# Designing a minibinder against a short-subunit dehydrogenase

The target is a short-subunit dehydrogenase involved in D-alanine esterification of teichoic acids, possibly just one domain of it. The site is a β-strand edge flanked by helices and loops.

Target sequence: MLRGGNQILITGGATGIGLELAKLFVADGNQVAICGRDRDRLEAANHSVPQLRTIVADISKEDDRQRLRETMDAELPNLNVLINNAGTLKVCDLTDPAYLLQLQNEIATNFFGPLSLTAICFPDFRLNRARWS

Starting 66-residue minibinder: MPKIVGPLAVAVFDGKIILYYRDENGNLHVETYDVKKEKDISIKSIAEAVKKVLKDISPENVVYRR

No affinity measurements back these outcomes; they and the structures are all predictions. Each trial alters the template, meaning the best design so far, and is compared with it.

## The paired strands

Trial 1 combines L8K, A47L and K55M, and ranks lower. Leu8, on the binder's first strand, makes backbone hydrogen bonds with target Asn80 and Leu82 and rests against Val81, while the two helix positions only graze the target. A charge beside Val81 may be costly, but the variant cannot be placed reliably enough to tell.

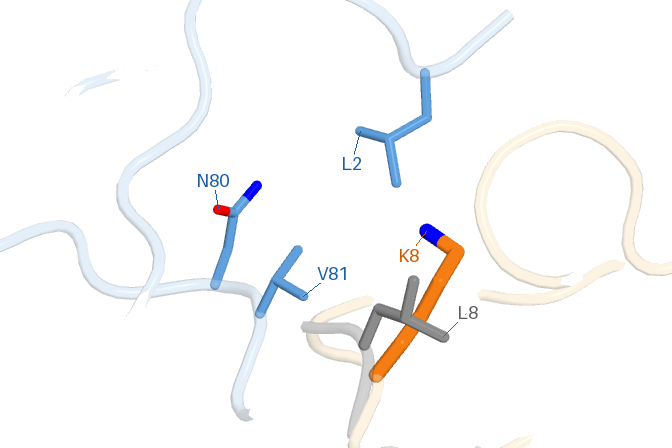
L8K beside target Leu2, Asn80 and Val81, with the old side chain gray, the new one orange and the target's residues blue. Dashes in these pictures mark polar contacts in a single prediction; the text follows the consensus of the predictions, so the two can differ.

In trial 2, V12S with F13W comes out far behind in the prediction. Binder Val12 pairs with the backbone of target Asn84 and touches Asn85, and binder Phe13 meets target Phe111. Serine favors strands less than valine and tryptophan needs more room, though without a dependable pose either explanation is a guess.

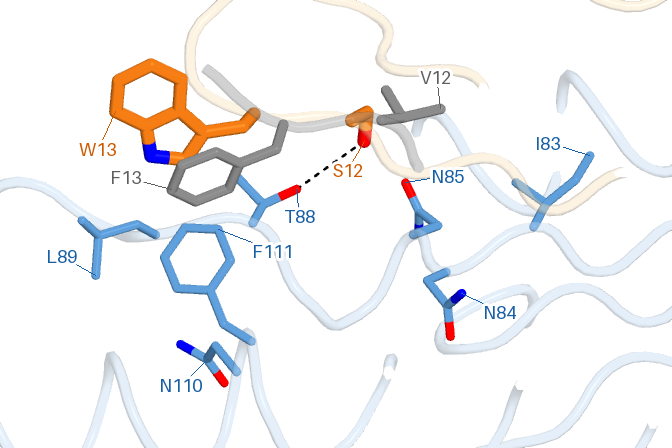
V12S and F13W near target Asn84, Asn85 and Phe111.

Trial 3, P7M plus F13I, scores far below the template. Binder Pro7, just before the strand, nestles among target Asn80, Phe122 and Phe125. Losing its rigid ring could matter, as could losing the aromatic partner of target Phe111, but the variant's placement is uncertain.

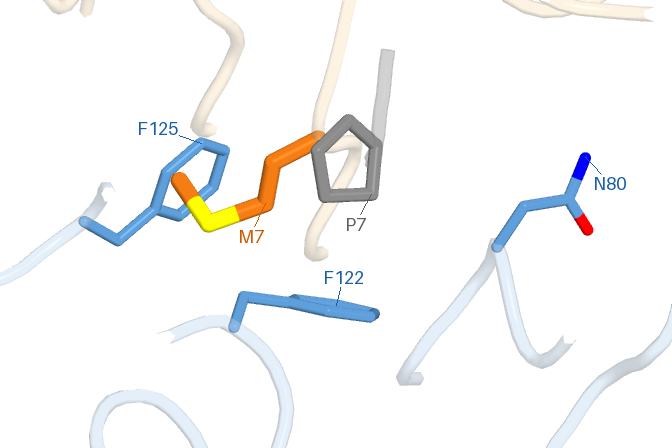
P7M laid onto the earlier pose, with target Asn80, Phe122 and Phe125.

## The start of the helix and the neighboring strand

With I41A and I43D in trial 4, the modelled interface improves, and both substitutions enter the template. Loop position 41 has no lasting target contact either way. On the binder helix, Ile43 touches target Ile17, Glu20 and Leu24, whereas Asp43 sits against Gly16 and Ile17. Aspartate often suits the start of a helix, which may be what the target offers here.

The pose also shifts. Binder Lys44 and Ala47 reach target Glu20, and binder Ile46 trades target Leu21 for Ile17, while binder Arg22 and Val50 lose their packing with target Phe125 and Phe25, respectively. The gain may belong to this whole rearrangement.

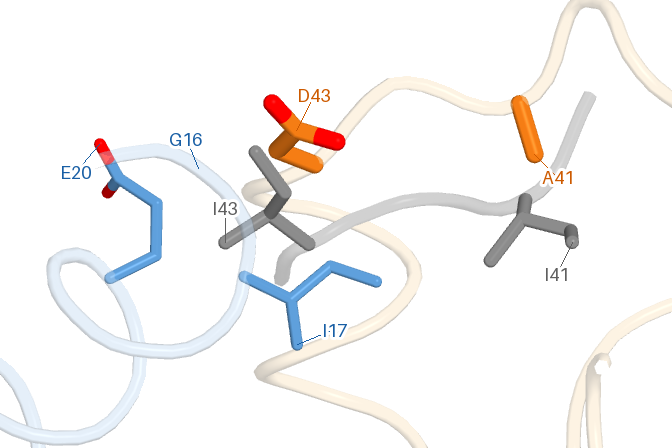
I43D and I41A, with the old binder laid onto the new pose beside target Gly16, Ile17 and Glu20.

Trial 5 pairs D43S with K55S and is predicted to be neutral, so the template stays. Binder Ser43 keeps the contacts with target Gly16 and Ile17, and binder Ser55 adds a hydrogen bond to the backbone of target Leu2. A small polar residue may therefore suffice at 43.

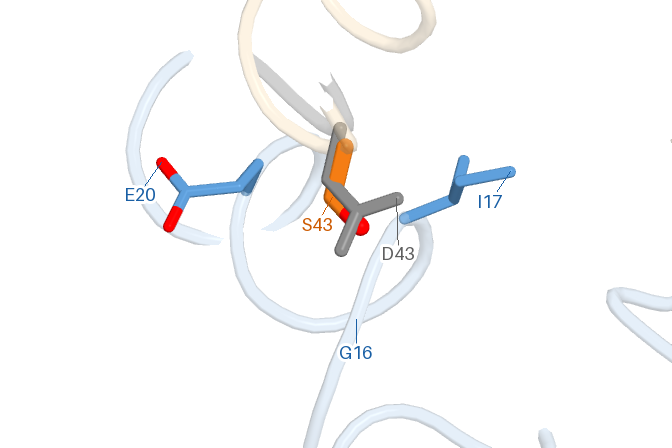
D43S beside target Gly16, Ile17 and Glu20.

Trial 6 introduces V10W, A11L and R66H, and the modelled interface deteriorates sharply. Binder Val10 lies against target Ile83 and hydrogen-bonds to the backbones of Leu82 and Asn84. Trp10 reaches target Leu21, but the pose moves and the Leu82 bond disappears. Binder Leu11 gains packing with target Asn84 and Pro114, and position 66 stays unengaged. Extra contacts apparently cannot repay disturbed strand pairing.

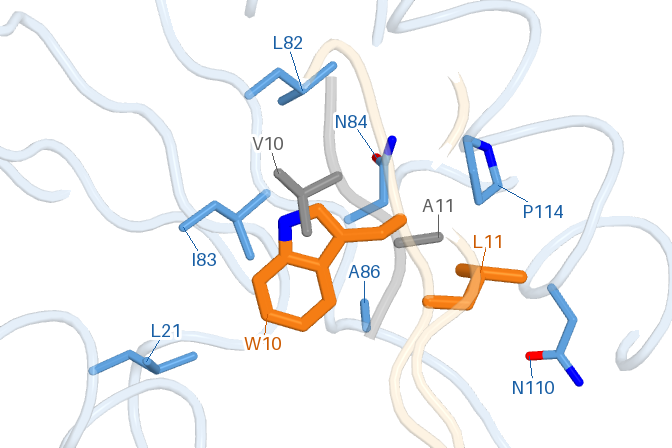
V10W and A11L among target Leu21, Leu82, Ile83, Asn84 and Pro114.

P7M and D43I, in trial 7, rank lower. Of the target residues around binder Pro7, Met7 retains only Phe122, which binder Ala9 loses as the pose shifts. Binder Ile43 still meets target Gly16 and Ile17. The lost packing points toward the proline, although removing the aspartate could also contribute.

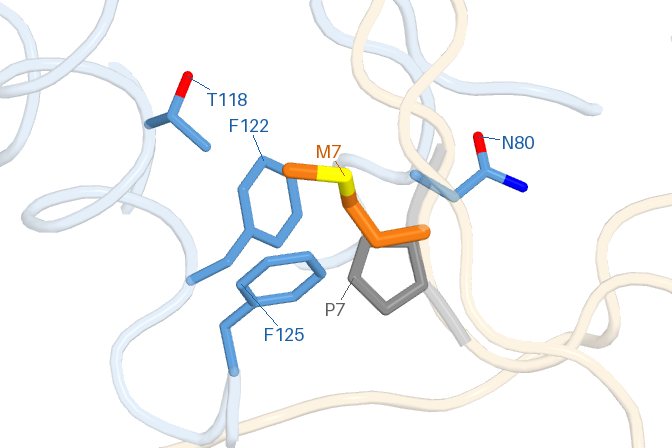
P7M near target Asn80, Thr118, Phe122 and Phe125.

## The far end of the helix

Trial 8, A11E with L54I, comes out ahead in the prediction and becomes the template. Binder Leu54 only skims target Phe25, whereas Ile54 settles against it, as does binder Lys51. On the strand, Glu11 merely brushes target Asn84, Pro114 and Leu115. Better coverage of the hydrophobic Phe25 ring is a plausible cause, but neither substitution is tested alone.

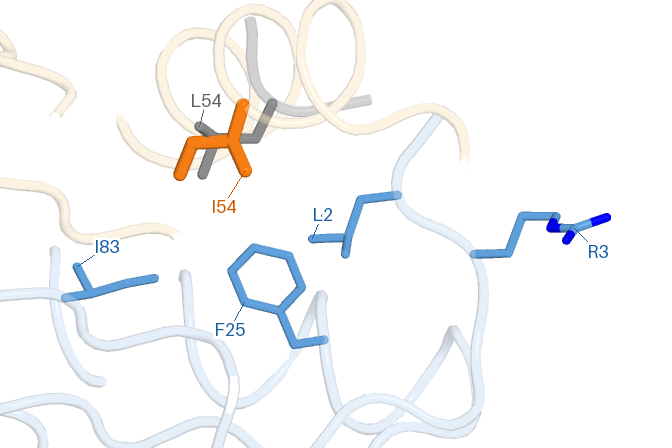
L54I with target Leu2, Arg3, Phe25 and Ile83.

In trial 9, I54V and K55R rank level with the template and are not kept. Binder Val54 holds on to target Phe25 and adds Leu2. Binder Arg55 gives up the lysine's packing with target Met1 and its backbone bond to Leu2. These changes may be minor, or may cancel.

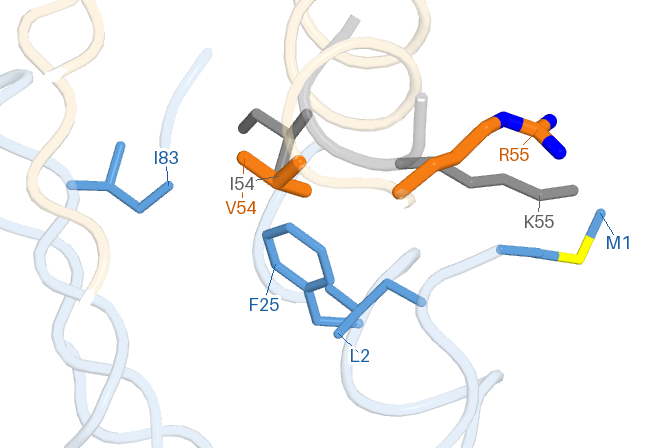
I54V and K55R near target Met1, Leu2 and Phe25.

Trial 10 makes L8E, A47V and I54A, which together are predicted to be strongly deleterious. No trustworthy pose emerges, but the template suggests three risks: a charge beside target Val81, more bulk where binder Ala47 meets target Glu20 and Leu21, and less cover for target Phe25.

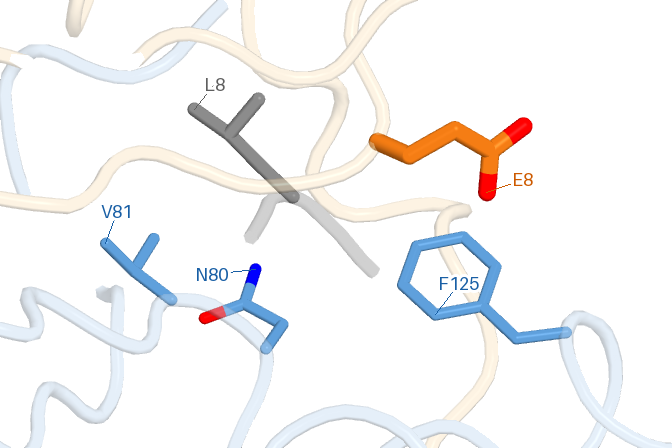
L8E beside target Asn80, Val81 and Phe125.

## The second strand and the tail

Y21Q with D23S, in trial 11, scores below the template. On the binder's second strand, position 21 only grazes target Phe125 and position 23 has no stable contact, before or after. The effect may be indirect, since the intervening Arg22 loses a hydrogen bond to the backbone of target Leu127.

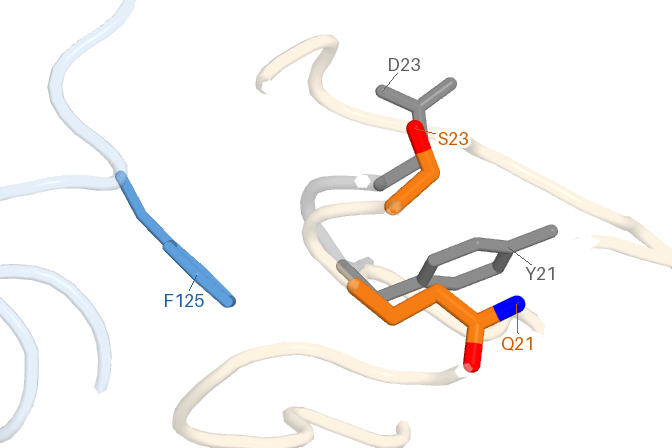
Y21Q and D23S with target Phe125.

Trial 12 brings Y20I, S58Y and R66K, and the prediction hardly moves, leaving the template in place. Binder Ile20 preserves the contact with target Phe125. In the tail, Tyr58 exchanges target Met1 and Leu2 for a hydrogen bond to Asn80 and packing with Val81, while binder position 66 loses its salt bridge to target Asp73. These tail contacts seem replaceable.

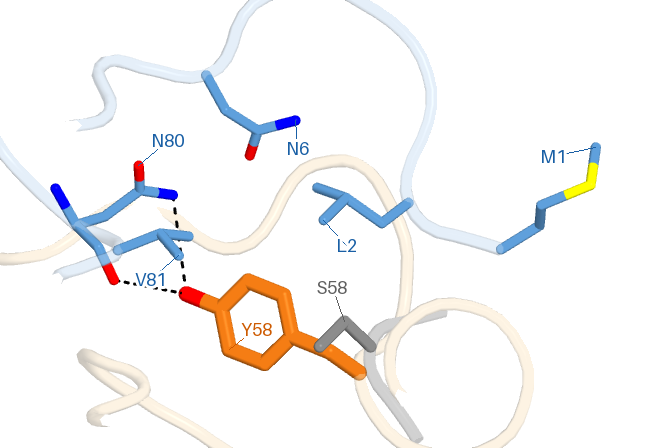
S58Y among target Met1, Leu2, Asn80 and Val81.

Trial 13 tests K44L, P59E and Y64E, which score about even with the template and are not retained. Binder Leu44 touches target Glu20 as lysine does, and Glu59 loses only a faint contact with target Met1. Binder Tyr64 lies against target Phe122 and Pro123, whereas Glu64 has no steady partner. Packing with target Val81, Phe125 and Leu24 also thins elsewhere, so the contacts do not explain the tie.

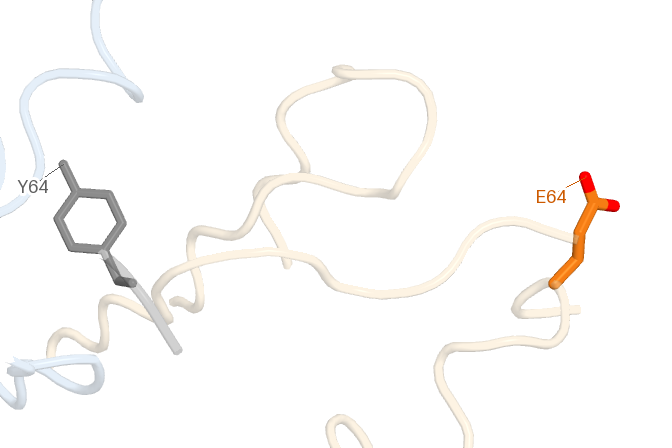
Y64E, with the old binder laid onto the new pose and no target residue near enough to draw.

## The middle of the helix and the first strand

With V50I, K51R and E60G, trial 14 ranks higher, and all three are carried forward. Binder position 50 still meets target Leu21, position 51 still lies across target Leu24 and Phe25 with a salt bridge to Asp28, and loop position 60 remains unengaged. The pose shifts, and binder Arg66 is no longer near the like-charged target Arg69. Fuller packing or reduced repulsion might help, but the contacts single out no cause.

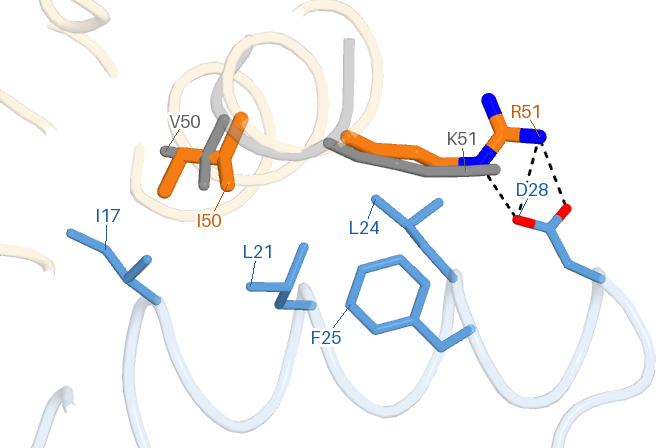
K51R and V50I with target Leu21, Leu24, Phe25 and Asp28.

Trial 15, E11F plus K44L, is predicted to be neutral, and the template stands. Binder Glu11 now touches target Asn84, and Phe11 extends that contact to Pro114, Leu115 and Thr118. Binder Leu44 stays on target Glu20. However, binder Ala9 loses target Phe122, which may offset the added hydrophobic contact.

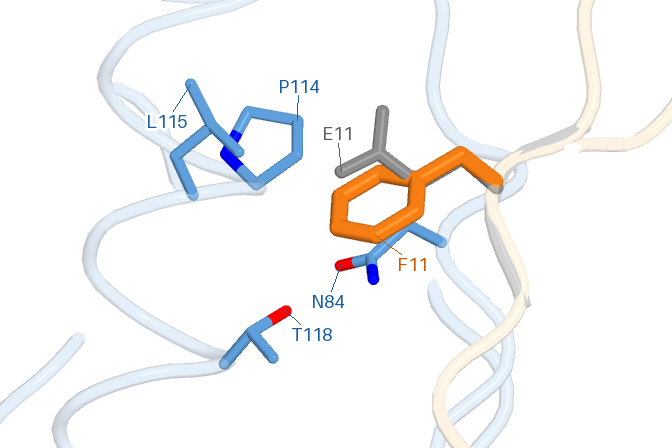
E11F beside target Asn84, Pro114, Leu115 and Thr118.

V10F and I54V, in trial 16, come out far behind in the prediction. Binder Phe10 keeps the backbone pairing and the contact with target Ile83, while position 54 goes from skimming target Phe25 to resting on Leu2. The contacts do not explain the drop. Because I54V is tolerated in trial 9 and V10W accompanies another large loss, bulk at 10 is the likelier cause.

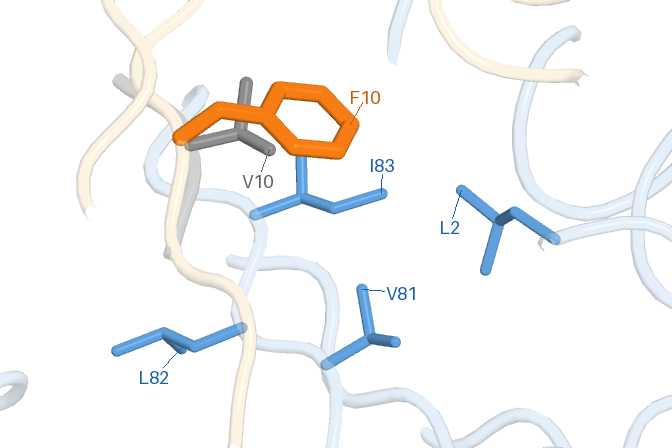
V10F near target Val81, Leu82 and Ile83.

In trial 17, G6K with R51K ranks lower. Binder Lys6 leans on target Asn80, which glycine hardly reaches, and binder Lys51 keeps arginine's contacts with target Leu24, Phe25 and Asp28. The loop may need glycine's backbone freedom, or arginine may make the better salt bridge; this pair cannot distinguish the two.

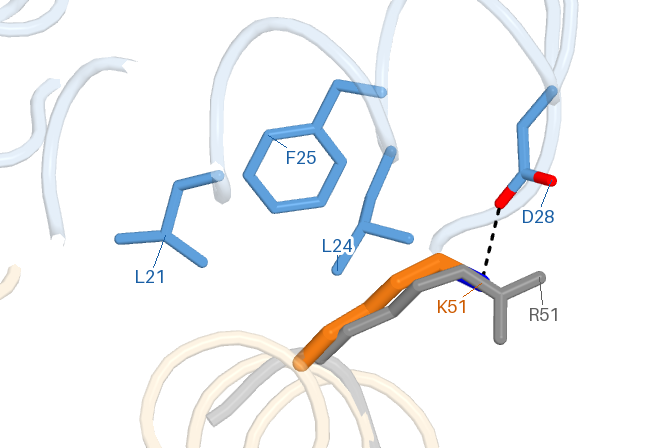
R51K with target Leu21, Leu24, Phe25 and Asp28.

## The whole interface

The best design comes from trial 14 and carries A11E, I41A, I43D, V50I, K51R, L54I and E60G. It ranks far above the start, with a confidently predicted interface.

Final sequence: MPKIVGPLAVEVFDGKIILYYRDENGNLHVETYDVKKEKDASDKSIAEAIRKVIKDISPGNVVYRR

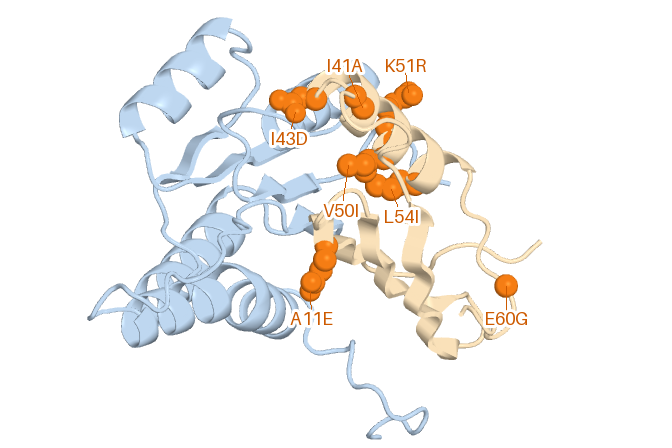
The final complex, with the target pale blue, the binder pale orange and side chains that differ from the start as orange spheres.

The predictions favor a binder strand whose Leu8, Val10 and Val12 pair with the backbone of target Asn80, Leu82 and Asn84. Beside it, compact Pro7 and Ala9 on the binder cover target Phe122 and Phe125, and binder Arg22 hydrogen-bonds to that loop's backbone.

On the binder helix, they favor a small polar residue at 43 near target Gly16 and Ile17, alanine at 47 and isoleucine at 50 against target Leu21, arginine at 51 bridging to target Asp28, and a β-branched hydrophobic residue at 54. Positions 11 and 44 and much of the tail appear more permissive.

Since every trial combines substitutions, these preferences remain inferences. The predictions argue against a charge at 8, an aromatic ring at 10 and methionine at 7, and suggest caution in replacing binder Gly6, Val12, Phe13 or the neighbors of Arg22.